# Minibinder swaps against a RelE/ParE family protein

The target is a RelE/ParE family plasmid stabilization system protein from Coriobacteriales.

Target sequence: MYKVEYLPLALRDVTEIVSYIAGDLQNPRAAEKLAQEFMAVGDGLQSMPYRRRVYQTIRPLAHEYRALRVENYLMFYWIDEDAQVVTVARVIYRGASIASKLAPVS

Starting binder sequence: DEEEERDLHMPVTQMSEEQLGRFLRRTNKRIAERRANAGSVVSRVKAKVLAMFLKRQIRVIASQ

This is the structural model for those sequences.
């Protein structure tokens, strides 16, 4: 079993998404339900986190990112096998310019 | 700024109380600036969601 950790950046992504749905779309119930889905999907990374393929980019990235889809969003994470930890780094709208939001090597 | 960038890229489970405090203050400020007319409902939903994730991270720390 892997321990699942979150970057503050991922939590900031989630709070921004929740604020948009609850506020701009005036649907606080949907915002809460989506956040619960993010957590449930993230908890699932405790087992079999390698089931998702590596997210491919042209630019070299600081981590070997993998993605999980939740509705219109992608949860990006990487795995530290030695530490047995999965780190969720970002939660990004699927239609956004994703490569620019992932950490580059340098 | 560089301090914020470093804070955003370290796992929540490894943050000091000071670093977590800075993160929460900056998050609240950022949301207020972008949603000038955000109501109490939006604020409550954000707080509930953030608390949910932070409580999970506390459990991870306790299991170490």
């Amino acid at each position: 079993m892997y321990k699942v950790e979150y970057l503050p950046l991922a939590l900031r992504d989630v709070t921004e998404i929740v604020s948009y749905i609850a506020g701009d779309l005036q649907n606080p119930r949907a915002a809460e339900k989506l956040a619960q889905e993010f957590m449930a999907v993230g908890d699932g990374l405790q087992s079999m986190p390698y089931r998702r393929r590596v997210y491919q980019t042209i630019r070299p990235l600081a981590h070997e990112y993998r993605a999980l889809r939740v509705e219109n969003y992608l949860m990006f994470y990487w795995i530290d096998e030695d530490a047995q930890v999965v780190t969720v780094a970002r939660v990004i709208y699927r239609g956004a310019s994703i490569a620019s939001k992932l950490a580059p090597v340098s | 700024d560089e301090e914020e960038e470093r804070d955003l890229h370290m796992p929540v489970t490894q943050m000091s109380e000071e670093q977590l405090g800075r993160f929460l203050r900056r998050t609240n400020k950022r949301i207020a600036e972008r949603r000038a007319n955000a109501g109490s409902v939006v604020s409550r939903v954000k707080a509930k969601v953030l608390a949910m994730f932070l409580k999970r991270q506390i459990r991870v720390i306790a299991s170490q």

All structures and binding outcomes here are computed predictions, and none has been measured.

## Helix 1, the loop and the middle of helix 3

The first mutant carries Asp7Glu in binder helix 1, where the aspartate only grazes target Pro8. The predicted outcome is a gain in binding, and this mutant becomes the parent sequence, the base for further swaps. Glutamate also just brushes Pro8, so contacts do not explain the gain, though its greater helix propensity may contribute.

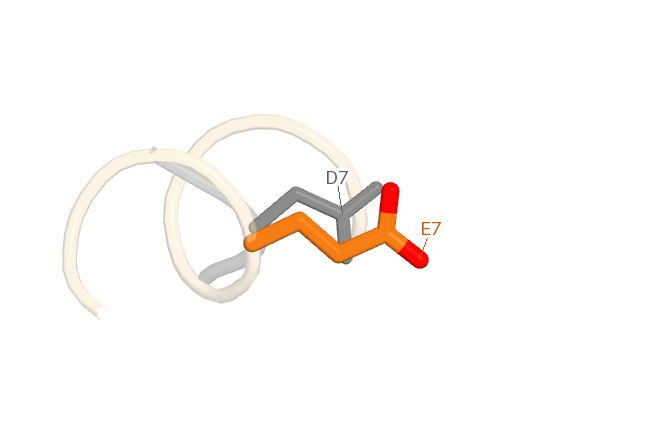
Asp7Glu, with the old side chain gray and the new one orange; target residues, blue in close-ups, are too distant to appear here. Only one of the repeated predictions is pictured each time, with dashes for its possible hydrogen bonds; the text follows the consensus of the predictions, so the two can differ.

Glu7Pro/Phe53Asp changes that same position along with binder Phe53, which rests against target Tyr6, Leu11, Phe38 and Met39. According to the prediction, this mutant binds far worse than the parent sequence. It cannot be placed reliably on the target. A charge in a hydrophobic patch and a proline in a helix are both plausible causes.

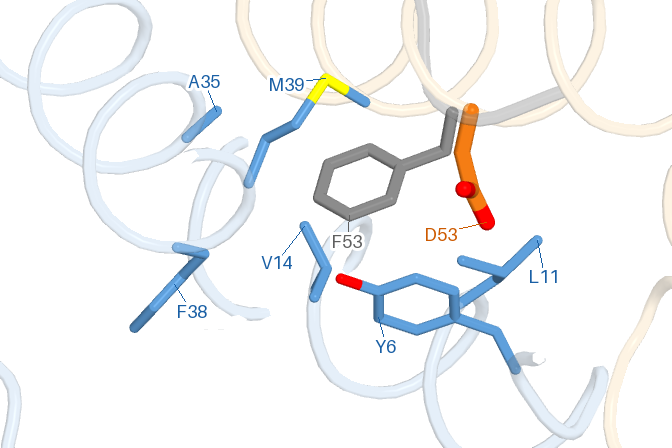
Phe53Asp, overlaid on the earlier pose, with target Tyr6, Leu11, Phe38 and Met39.

Val12Leu/Gln64Tyr alters a binder loop valine that touches target Pro8 and pairs backbones with Tyr6, plus the terminal glutamine, which lies against target Lys3. For this binder, the pair is predicted to hinder binding. Leu12 keeps the backbone hydrogen bond and adds packing with target Tyr6 and Leu11, while Tyr64 finds no lasting partner. Either loop crowding or the lost Lys3 contact could be responsible.

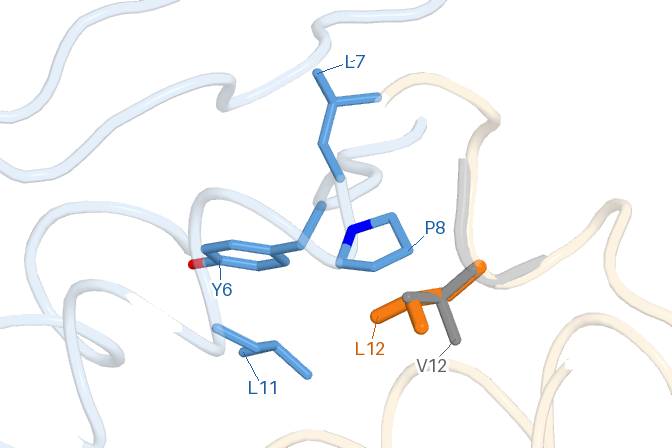
Val12Leu beside target Tyr6, Leu7, Pro8 and Leu11.

Leu8Glu/His9Gly replaces binder residues that both touch target Leu9; the leucine also meets target Pro8 and forms a backbone hydrogen bond with Leu9. Incorporating these swaps is expected to reduce affinity sharply. Glu8 instead forms a salt bridge with target Arg12, and Gly9 hardly reaches target Leu7. The new charge pair probably cannot replace the lost packing, and glycine may loosen the helix.

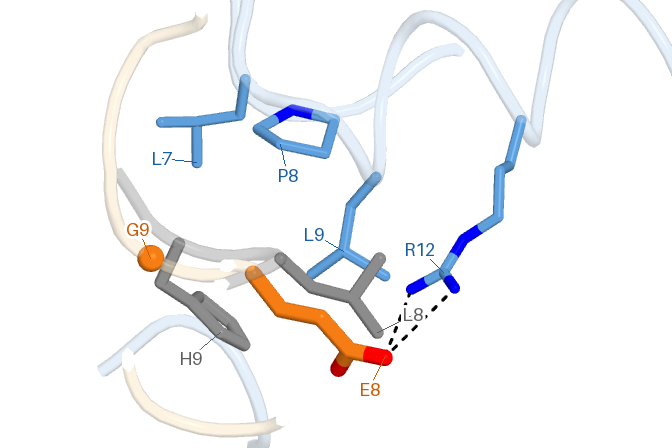
Leu8Glu/His9Gly with target Leu7, Pro8, Leu9 and Arg12.

Phe53Val puts a smaller hydrophobic side chain where the binder's ring meets target Tyr6, Leu11, Phe38 and Met39. The computed outcome is a large loss of binding. No dependable bound arrangement emerges, which suggests that hydrophobicity alone is insufficient and that this patch needs the ring's size and reach.

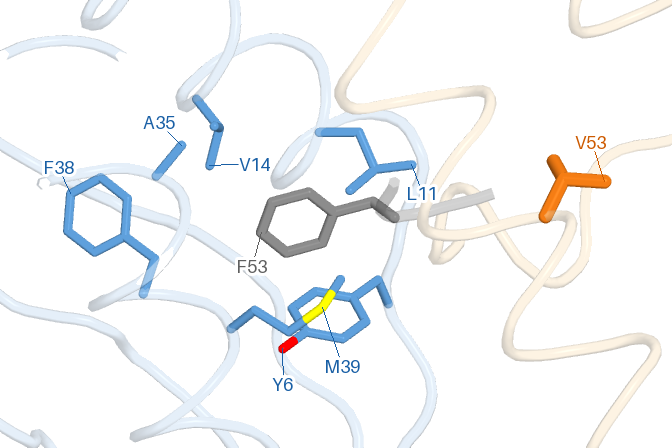
Phe53Val, superimposed on the earlier pose, with target Tyr6, Leu11, Val14, Ala35, Phe38 and Met39.

## The target's strand and binder helices 2 and 3

Gln57Glu changes a binder glutamine that hydrogen-bonds to the backbone of target Val4 and Tyr6 and lies against Glu5 and Tyr6. The mutant is predicted to bind far worse than the parent sequence. Its position on the target is uncertain. Glutamate has nearly the same shape, but it cannot donate hydrogen bonds and would bring negative charge near target Glu5, which likely explains the loss.

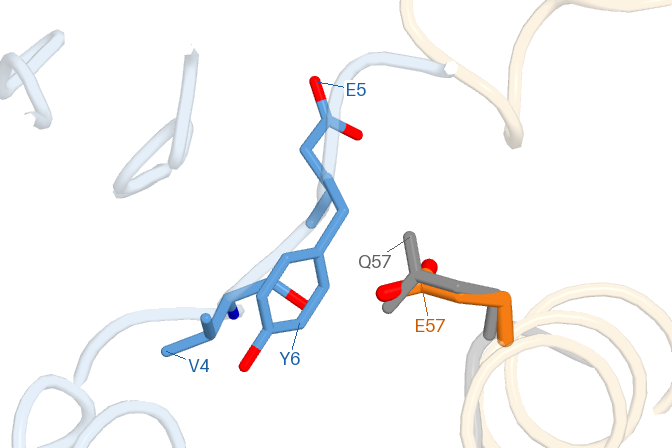
Gln57Glu with target Val4, Glu5 and Tyr6.

Ile31Leu sits in binder helix 2, where isoleucine lightly contacts target Thr15, Glu16 and Ser19. In the model, this swap hinders binding. Leucine still skims Thr15 and Ser19, while binder Arg35 loses its packing against target Ser19 and Tyr20. The different branching may shift how the helix lies.

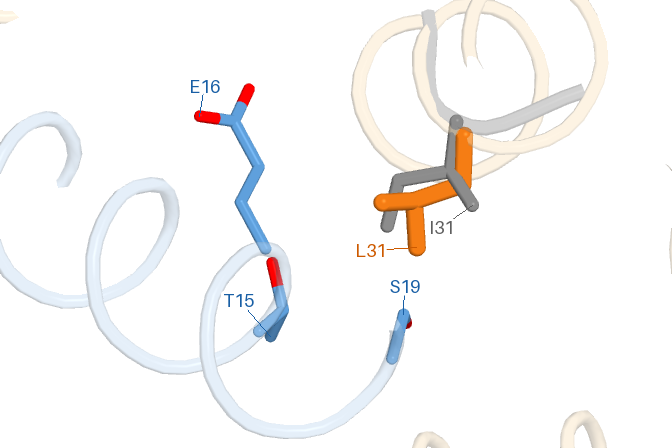
Ile31Leu near target Thr15, Glu16 and Ser19.

Gly21Ala/Ser43Asn changes residues in binder helices 2 and 3, neither in regular contact with the target. Incorporating both is predicted to boost affinity, and they join Glu7 in the parent sequence. The new residues make no persistent contact either. Alanine may steady the helix better than glycine, but the effects of the two swaps cannot be separated.

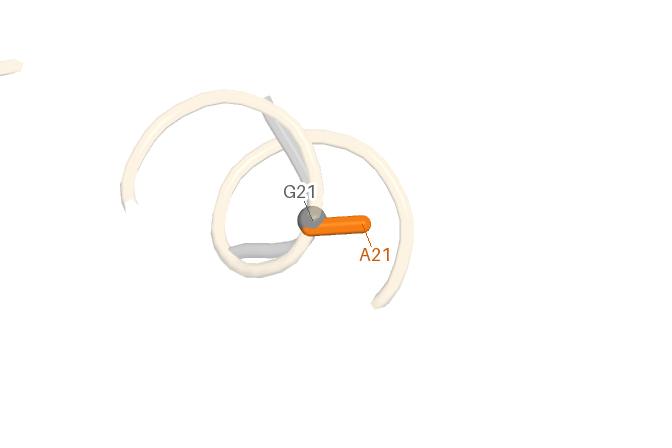
Gly21Ala, with no target residue near enough to be shown.

## Around target Glu5, Pro8 and Leu9

His9Phe replaces the binder histidine that leans on target Leu9. The modelled outcome is a large loss of binding. Phenylalanine still touches Leu9, while elsewhere binder Thr27 leaves target Thr15 and binder Phe53 gains target Val14. These small shifts do not readily explain so large a drop.

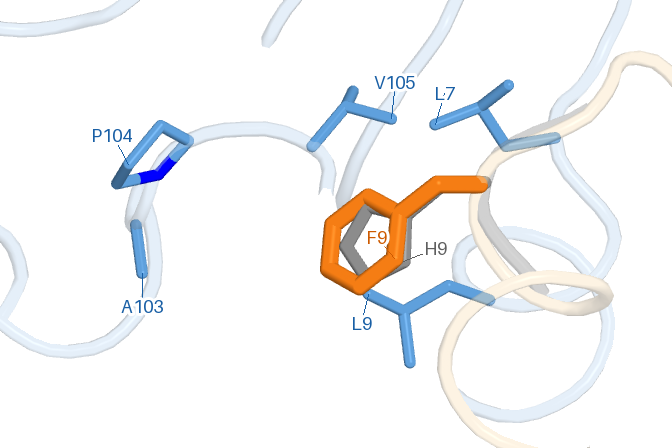
His9Phe with target Leu7, Leu9, Ala103, Pro104 and Val105.

Leu8His/Met52Leu changes the binder leucine on target Pro8 and Leu9, and the methionine spanning target Ala35, Gln36 and Met39. According to the prediction, this mutant binds much more weakly than the parent sequence. His8 keeps the packing and backbone bond with Leu9 but loses Pro8, and Leu52 reaches only Met39. Thinner packing at either site could account for the result.

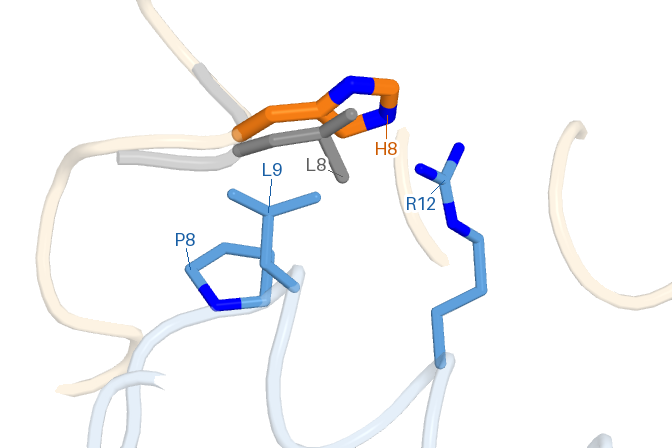
Leu8His beside target Pro8, Leu9 and Arg12.

Thr13Arg/Gln57His swaps the binder threonine that hydrogen-bonds to target Glu5 and the glutamine that bonds to the backbone of target Val4 and Tyr6. For this binder, the combination is expected to hinder binding severely. Arg13 forms a salt bridge with Glu5 and touches target Lys3, while His57 rests on Tyr6 without the backbone bonds. Losing these precisely directed bonds probably outweighs the added charge pair, though neither swap is tested alone.

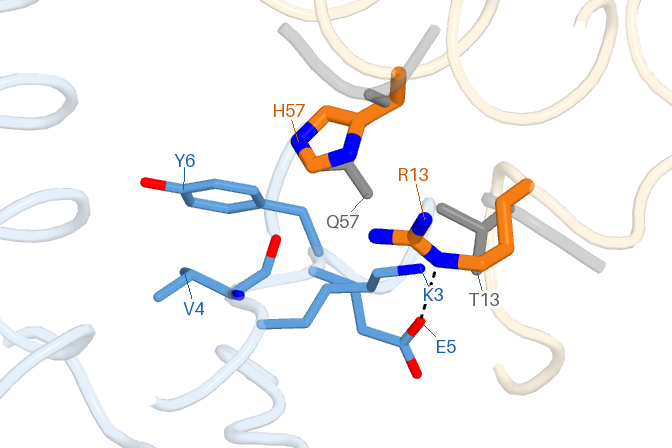
Thr13Arg/Gln57His along target Lys3, Val4, Glu5 and Tyr6.

Leu8Glu now appears alone, at the binder position that covers target Pro8 and Leu9. Incorporating it is predicted to reduce affinity greatly. Glutamate again pairs with target Arg12, giving up the leucine's packing and backbone hydrogen bond. That trade appears costly even with binder His9 retained.

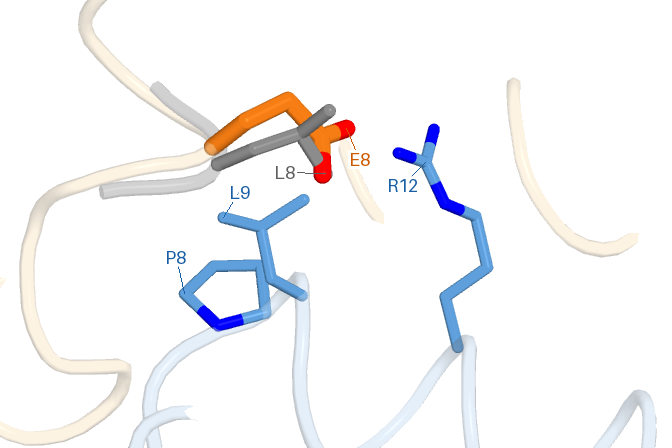
Leu8Glu with target Pro8, Leu9 and Arg12.

## The target's helices and the adjoining strand

Val45Tyr changes a valine in binder helix 3 that sits among target Ala22, Pro28 and Glu32. The predicted outcome is a steep loss of binding. Tyrosine keeps Pro28 and Glu32 but loses Ala22, and binder Val41 comes away from Pro28. The ring is probably too bulky for these closely packed helices.

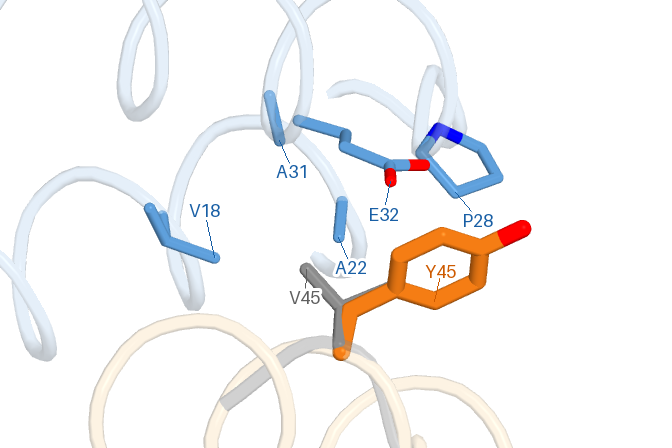
Val45Tyr among target Val18, Ala22, Pro28, Ala31 and Glu32.

Thr27His/Val49Lys replaces a binder threonine touching target Thr15 and a valine nestled against target Val18 and Ala35. The calculation has this mutant binding far worse than the parent sequence. It yields no trustworthy complex. Burying lysine in a nonpolar site is a likely cause, although the larger histidine may also interfere.

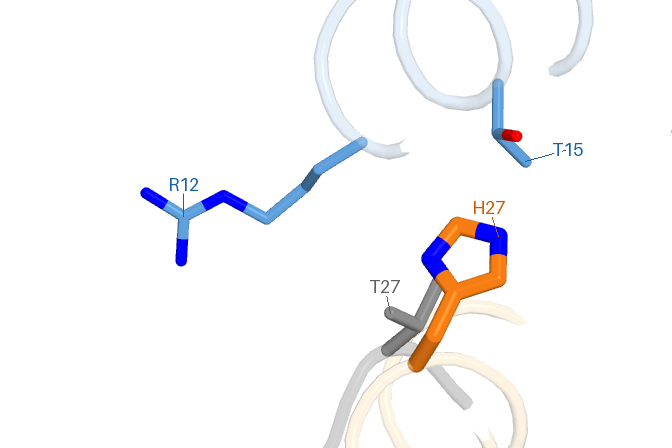
Thr27His near target Arg12 and Thr15.

Arg34Leu exchanges an arginine in binder helix 2 that forms a salt bridge with target Glu16. For this binder, the swap is predicted to help binding greatly, and it enters the parent sequence. Leucine has no stable target contact, but the binder's loop resettles. Its Pro11 moves from target Glu5 to Thr87, and its Val12 trades the backbone bond with target Tyr6 for a hydrogen bond and packing with Glu5. The benefit may therefore be indirect; the contacts do not establish its cause.

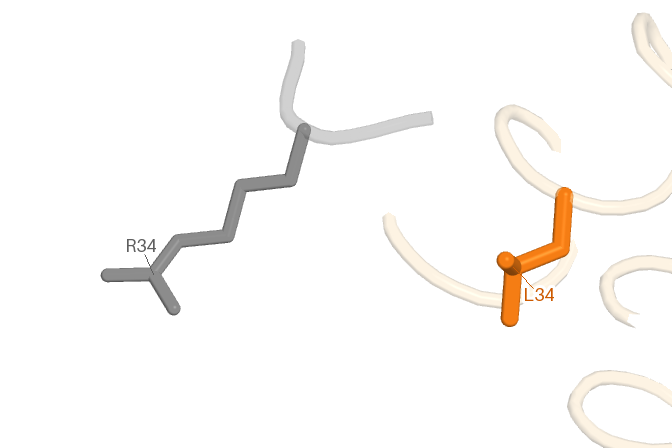
Arg34Leu, with the old binder overlaid on the new pose and no target residue close enough to draw.

Phe23Gly/Gln57Ile changes the binder ring lying on target Pro8 and Leu11, and the glutamine that touches target Tyr6 and bonds to its backbone. Incorporating the pair is expected to reduce affinity. Gly23 has no consistent partner, and Ile57 meets target Leu11 instead of Tyr6. A new hydrogen bond from binder Lys46 to target Ser19 may partly offset the missing ring and amide.

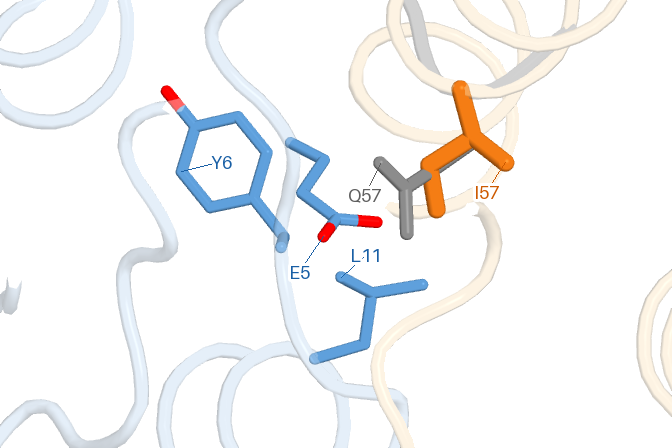
Gln57Ile with target Glu5, Tyr6 and Leu11.

Lys48His replaces a binder lysine that lies against target Glu32 and forms a salt bridge with it. The computed outcome is no real change in binding, and the parent sequence keeps lysine. Histidine preserves the packing and hydrogen-bonds to Glu32, while binder His9 gains contact with target Pro104. One polar interaction seems able to stand in for another here.

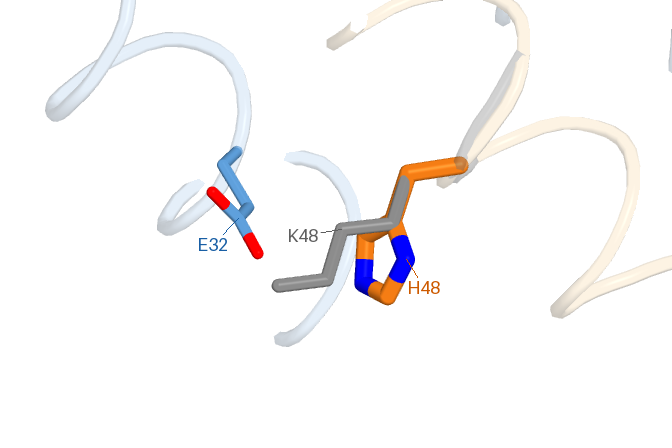
Lys48His beside target Glu32.

## The whole interface

The best design carries Asp7Glu/Gly21Ala/Arg34Leu/Ser43Asn. It is predicted to bind far better than the starting binder, with a confidently modelled interface.

Final binder sequence: DEEEERELHMPVTQMSEEQLARFLRRTNKRIAELRANAGSVVNRVKAKVLAMFLKRQIRVIASQ

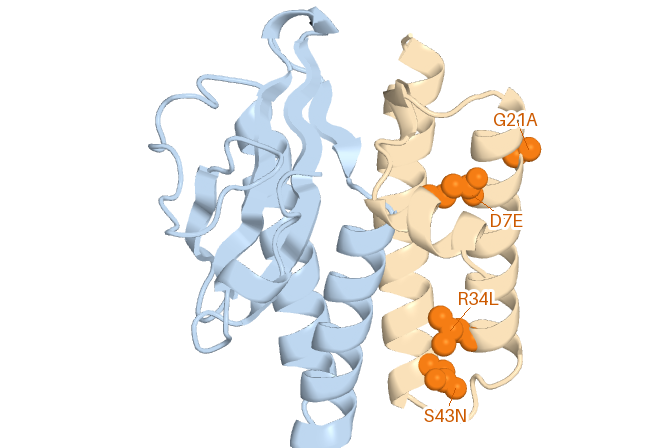
The final complex, with the target pale blue, the binder pale orange and the side chains that differ from the start as orange spheres.

The predictions favor keeping the nonpolar face of binder helix 3: a large aromatic at 53 for the patch around target Tyr6, Leu11 and Met39, and a compact side chain at 45. Paired swaps give more tentative support to binder Val49 and Met52, and to Phe23 in helix 2. Along the target's strand, they favor a neutral amide at binder position 57 that can bond to the backbone, with Val12 and Thr13 retained in the loop. In helix 1 they favor Leu8 against target Pro8 and Leu9, with histidine at binder position 9. Binder position 31 prefers isoleucine to leucine, while 48 accepts lysine or histidine opposite target Glu32.

The predicted gains come from residues with little or no target contact: binder Glu7, Leu34, and Ala21 together with Asn43. The models thus favor tuning the periphery, while avoiding charge at nonpolar contacts, a small side chain at 53, bulk at 45, and salt bridges gained at the expense of packing or backbone hydrogen bonds.